The target is a bacterial protein annotated as an antibiotic biosynthesis monooxygenase. The site of interest is a stretch near its C-terminus, made mostly of loops with a short helical piece.

Target sequence: MIAREWKARCPVAKKDGFIAYLYETGIKDTSATEGFKGAQIFTREVDELTFEVTLITYWPTRESIVAFAGQDIEIAKLYPEDDKYELDPDTFVRHYEVIENHWV

Starting design, a 94-residue minibinder: SNRPRFDAGAFQRLLKNAQFQLIIKALARRAERQARAEMARRGLSGDAAFNRLALPHIDRNAEEFLRQPYENISEGDLRSARDQMRPGMIEALQ

The two are predicted to dock like this:
Amino acid sequence: MIAREWKARCPVAKKDGFIAYLYETGIKDTSATEGFKGAQIFTREVDELTFEVTLITYWPTRESIVAFAGQDIEIAKLYPEDDKYELDPDTFVRHYEVIENHWV
Amino acid sequence: SNRPRFDAGAFQRLLKNAQFQLIIKALARRAERQARAEMARRGLSGDAAFNRLALPHIDRNAEEFLRQPYENISEGDLRSARDQMRPGMIEALQ
Repeated sequence: MIAREWKARCPVAKKDGFIAYLYETGIKDTSATEGFKGAQIFTREVDELTFEVTLITYWPTRESIVAFAGQDIEIAKLYPEDDKYELDPDTFVRHYEVIENHWV
Repeated sequence: SNRPRFDAGAFQRLLKNAQFQLIIKALARRAERQARAEMARRGLSGDAAFNRLALPHIDRNAEEFLRQPYENISEGDLRSARDQMRPGMIEALQ
């Protein structure tokens, strides 16, 4: 299983709007892609004015990610209205082998 | 895990891709934020100061991006690819 990690920063004032926007873009598009296994959205305060959003998506193979992201899977898939949220997104996306999922 | 080697022909095709134009715009917006933060720290204003300060950030952000998706990109290929990205990044700020 592969975890695809994408991060973006936005102003605190834009956080809730941007999270809602993720459900219409990254979550909608990944969840509609064959092979998609799940997603997590994390947030944290980077500083007093800036929140960071992390989207983790889970996939069985790199080939299943190609169906979402295209052939260059490590180049981020961005959306035209990202500017509306003053987004500072990752442009390079990291992929991780998931060795273990240990949930309670 | 295996990042592709840099290919100049493939990169020229990528520059024409609509999805990659969103990458260009994001890198340009980052350069804009960096330049405006520098202007604020230095008490500078106006379009001439912005244009002068933005260009180094544009080039640096393109170079930092280009070092990530390719295995062992040469310095010559890096500078060439950076220079090819620059017009689109400048246009995105207009």

We have no binding measurements, so every structure and outcome here is a computational prediction. Mutations are always in the binder, and each mutant is built from and compared with the best design so far.

## L27A+R33F

In the binder's second helix, L27 rests against target T91 and R33 forms a salt bridge with target D88. According to the structural model, L27A+R33F greatly decreases binding. Neither replacement keeps a steady contact, probably because alanine is too short and phenylalanine cannot pair with a carboxylate.

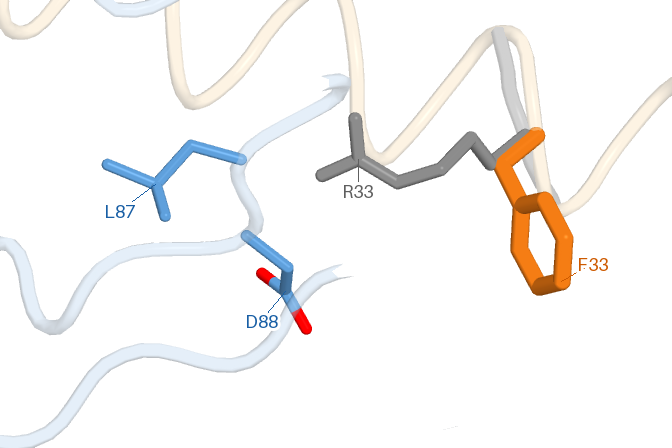
R33F near target L87 and D88, with the old side chain gray, the new one orange and target residues blue. Only one of the repeated predictions is pictured each time, with dashes for its possible hydrogen bonds; the text follows the consensus of the predictions, so the two can differ.

## L22E+R29P

On the same helix, L22 lies against target L78, Y79 and P80, while R29 pairs with target D83. The predicted effect of L22E+R29P is strongly unfavorable. The binder can no longer be placed reliably. Glutamate brings charge to a hydrophobic patch, and proline removes the salt bridge and may distort the helix.

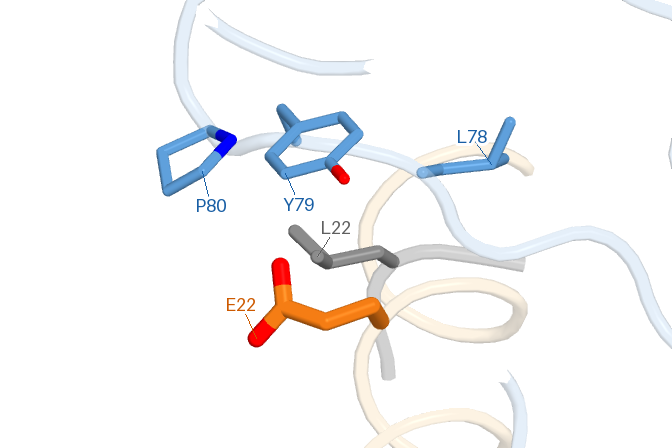
L22E beside target L78, Y79 and P80.

## A26I+R29N

Binder A26 sits against target P89, one turn from R29 and its salt bridge to target D83. For A26I+R29N, the computed result is far weaker binding. I26 also reaches target L78, but N29 only grazes D83, and binder L27 loses its contact with target T91. Lost charge pairing or crowding by isoleucine could be responsible.

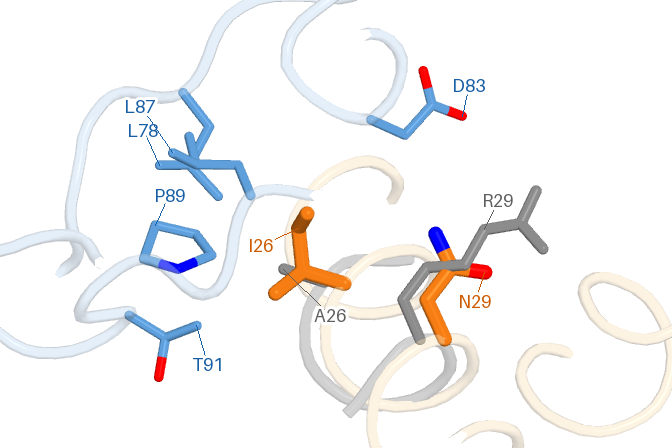
A26I+R29N with target L78, D83, L87, P89 and T91.

## R3F+L22K

Binder R3, in the N-terminal loop, just brushes target E74; L22 covers target L78, Y79 and P80. R3F+L22K is predicted to loosen the binder's grip. F3 meets target D72, E74 and I75, and K22 keeps leucine's partners. Putting a charge on that hydrophobic patch may cost more than the added contacts return.

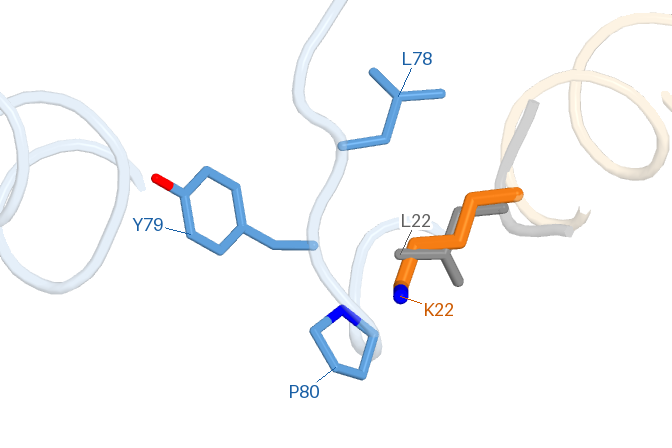
L22K against target L78, Y79 and P80.

## A26M+F65M

Binder A26 touches target P89, and F65, on the third helix, leans on target I75 and T91. In the model, A26M+F65M sharply reduces binding. M26 still meets P89 and M65 trades I75 for target F92, but the binder shifts, pulling L22 off target L78 and Y79. Extra bulk at 26 or the missing ring at 65 may unseat it.

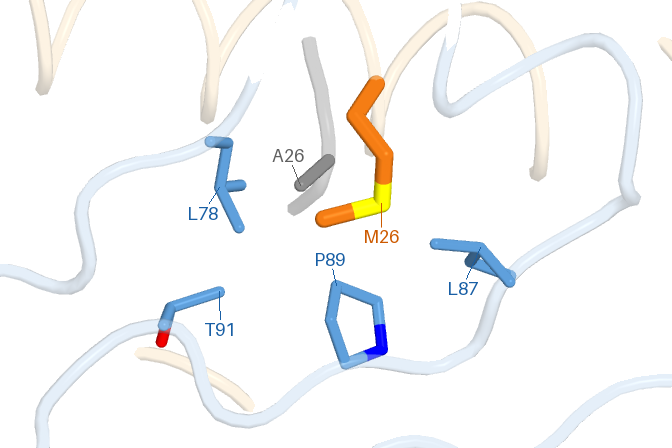
A26M with target L78, L87, P89 and T91.

## L22A+F65L

These mutations shrink binder L22, over target L78 to P80, and F65, over target I75 and T91. The expected effect of L22A+F65L is very unfavorable. No dependable bound arrangement emerges, which suggests that these hydrophobic contacts need enough volume as well as the right chemistry.

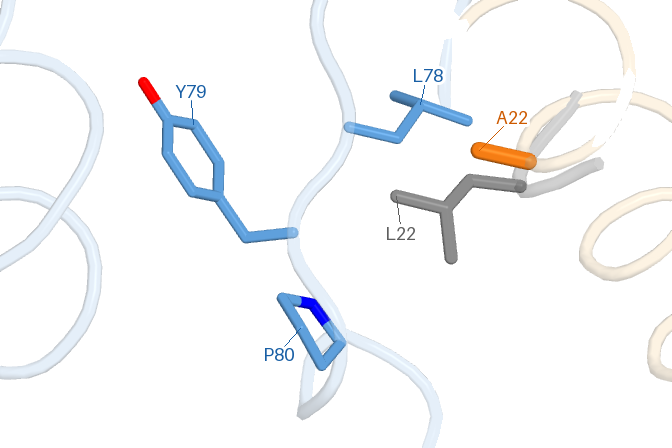
L22A beside target L78, Y79 and P80.

## R3F+L22I

We return to binder R3, at the fringe of target E74, and L22, on target L78 to P80. R3F+L22I comes out with weaker predicted binding. F3 lies against E74, and I22 keeps leucine's partners, so the contacts do not explain the loss. Isoleucine's branching may fit less well, or R3F, shared with R3F+L22K, may be the cost.

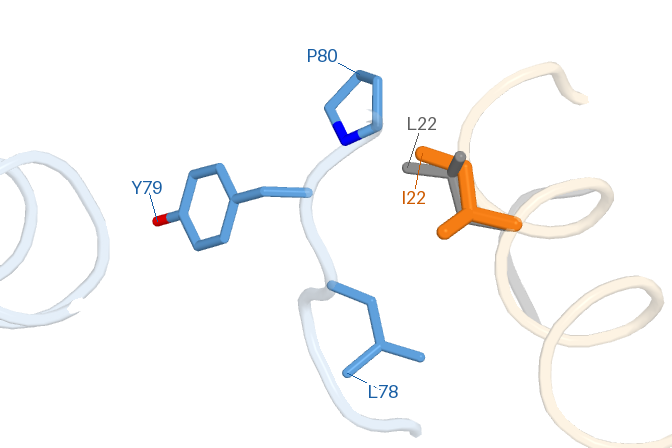
L22I against target L78, Y79 and P80.

## I23K+L27T

Binder I23 nestles among target I75, A76, L78 and T91, with L27 also on T91. With I23K+L27T, the modelled grip is much looser. The binder's position becomes uncertain, plausibly because a charged and a polar side chain now occupy a largely nonpolar contact.

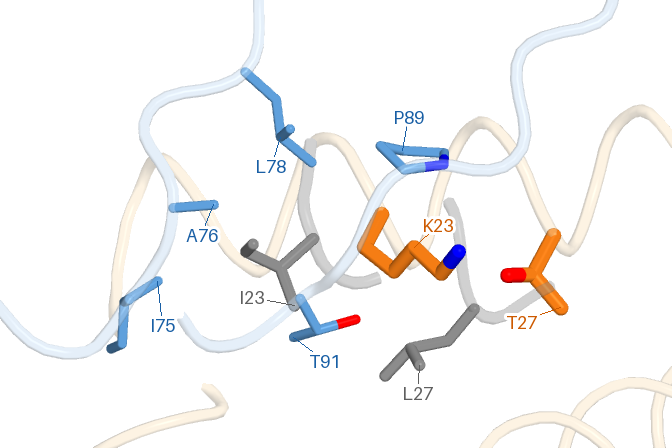
I23K+L27T with target I75, A76, L78, P89 and T91.

## L14K+K25R

Binder L14, on the first helix, makes only glancing contact with target D72 and I75, and K25 pairs with target D83. The structural model has L14K+K25R increasing binding, and this becomes the best design so far. K14 forms a salt bridge with D72 and lies along I75. R25 keeps the D83 pairing and adds a hydrogen bond to the backbone of target P80. Either new polar interaction could account for the gain.

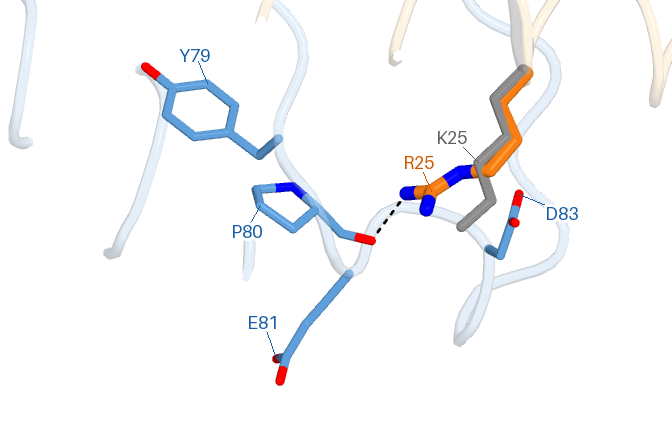
K25R with target Y79, P80, E81 and D83.

## L22K+R29H

Binder L22 still covers target L78 to P80, and R29 still pairs with target D83. The predicted effect of L22K+R29H is heavily unfavorable. K22 retains the patch, while H29 offers D83 a hydrogen bond in place of a salt bridge. Histidine, shorter and mostly neutral, probably substitutes poorly, though L22K may share the blame.

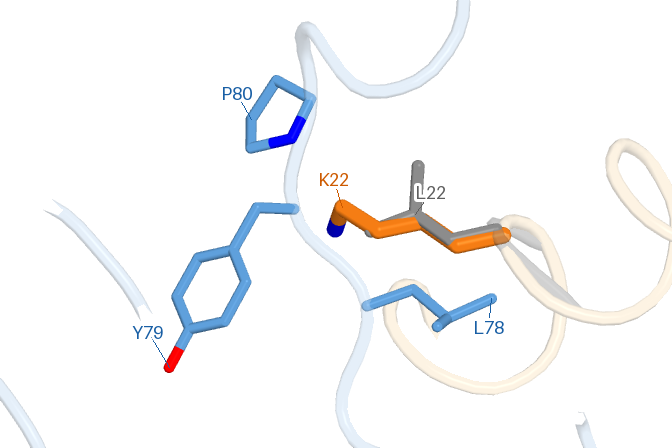
L22K next to target L78, Y79 and P80.

## Q19W+F65Y

Binder Q19, on the second helix, touches target K77 and hydrogen bonds to the backbone of target L78; F65 meets target I75 and T91. For Q19W+F65Y, computed binding falls steeply. W19 keeps K77 but loses the hydrogen bond, and Y65 loses I75. The bulky indole and the added hydroxyl may both be hard to accommodate.

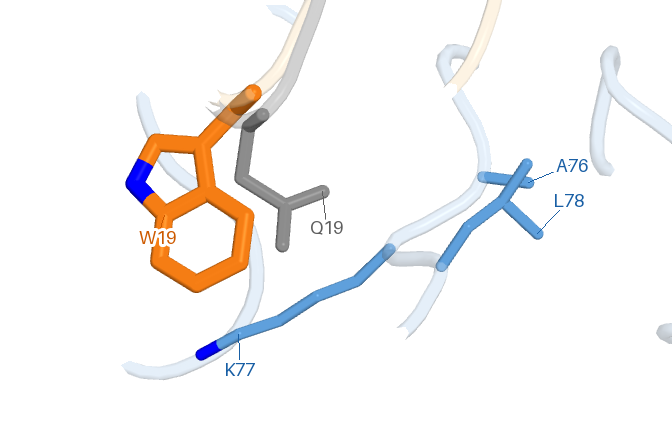
Q19W with target A76, K77 and L78.

## L22V+L27N

The leucines changed here are binder L22, on target L78 to P80, and L27, on target T91. L22V+L27N is expected to slacken the grip considerably. V22 reaches only L78, N27 hardly meets T91, and binder R25 loses its bonds to target P80 and D83. Less hydrophobic bulk seems to leave the helix poorly seated.

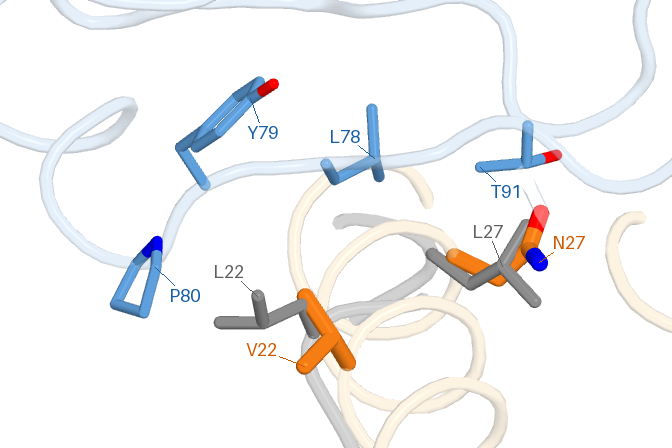
L22V+L27N with target L78, Y79, P80 and T91.

## Q19N+P69F

Binder Q19 contacts target K77 and the L78 backbone, while P69, on the third helix, now touches target I75. According to the model, Q19N+P69F increases binding, making this the best design so far. N19 hydrogen bonds to the backbone of both target A76 and L78, and F69 spreads over target D72, E74 and I75. The shorter amide may match the loop better, and the ring likely buries more surface.

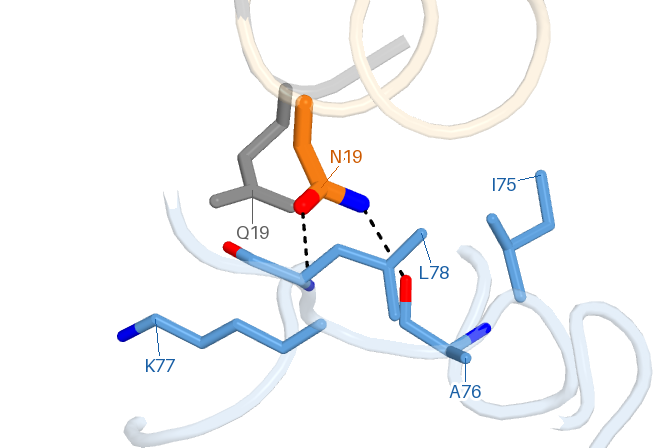
Q19N with target I75, A76, K77 and L78.

## F20M+R25L

Binder F20 rests on target I75, and R25 bonds to target D83 and the P80 backbone. The predicted effect of F20M+R25L is roughly neutral, and it is not carried forward. M20 only skims I75 and L25 has no lasting contact, while binder F65 and F69 pick up target F92. Either that compensates, or positions 20 and 25 contribute little.

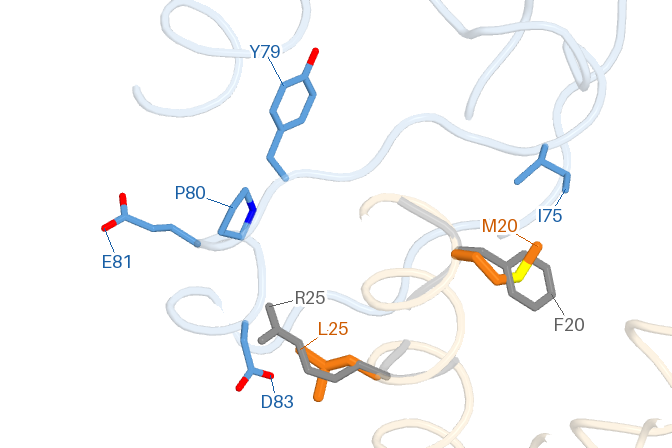
R25L and F20M with target I75, Y79, P80, E81 and D83.

## R30K+P87A

Binder R30 pairs with target D88 and hydrogen bonds to the backbone of target P89, but sits near the positively charged target R9. Binder P87, in the fourth helix, has no steady target contact. For R30K+P87A, the prediction is stronger binding, giving a new best design so far. Neither new residue holds a contact, though binder F65 and F69 gain target F92. The contacts leave the gain largely unexplained; less repulsion from R9 or a more regular fourth helix might contribute.

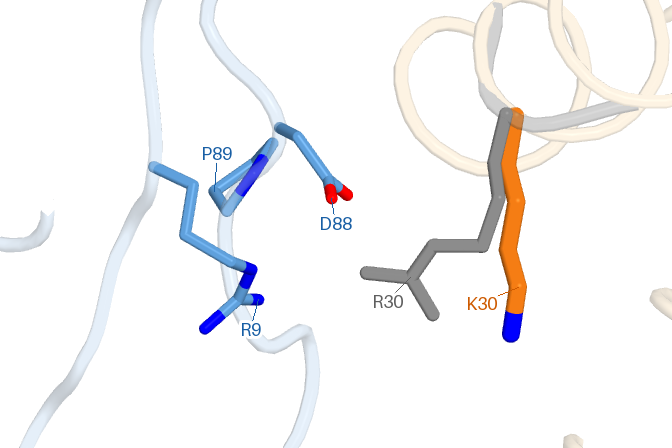
R30K with target R9, D88 and P89.

## I23V+F69M

Binder I23 now touches target L78 and T91, and F69 covers target D72, I75 and F92. I23V+F69M weakens the modelled grip and is set aside. V23 loses L78, M69 loses D72, and binder F65 comes away from I75 and F92. The smaller side chains probably fill the interface less completely.

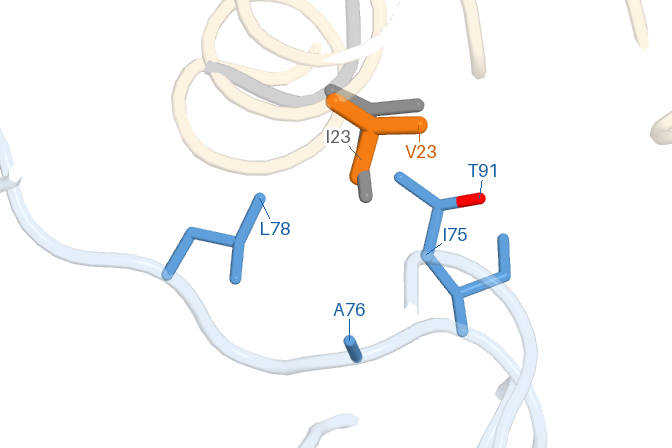
I23V with target I75, A76, L78 and T91.

## What the predictions favor

The best design overall carries L14K+Q19N+K25R+R30K+P69F+P87A. Its predicted binding is far better than that of the starting design, and its interface is modelled with confidence.

Final sequence: SNRPRFDAGAFQRKLKNANFQLIIRALARKAERQARAEMARRGLSGDAAFNRLALPHIDRNAEEFLRQFYENISEGDLRSARDQMRAGMIEALQ

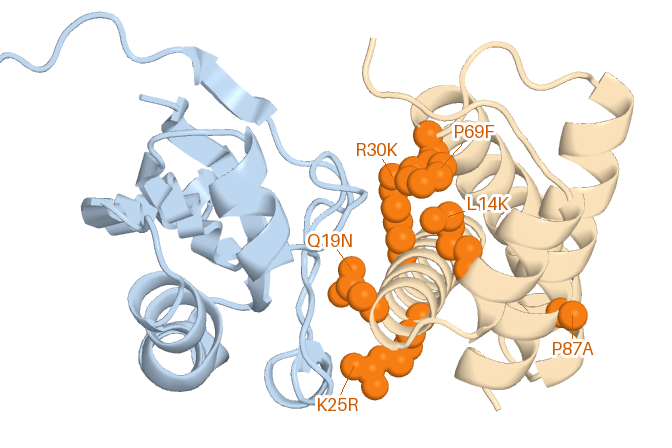
The final complex, with the target pale blue, the binder pale orange and side chains that differ from the start as orange spheres.

Because mutations came in pairs, each positional preference is an inference. The predictions favor a hydrophobic center on the binder's second helix: L22 on target L78 to P80, I23 on target L78 and T91, L27 on T91, and a small A26 against target P89. From the third helix, phenylalanines at 65 and 69 cover target I75 and F92.

Around this center, they favor positive binder side chains facing the target's aspartates: K14 for D72, R29 for D83 and R33 for D88. A short amide at binder position 19 suits the backbone of target A76 and L78. Binder positions 20, 25 and 30 appear more forgiving, so a salt bridge is not automatically essential.

The changes to avoid, on these predictions, are shrinking the central hydrophobic residues or making them polar, enlarging binder positions 19 or 26, replacing F65, and removing the positive charge at 29 or 33.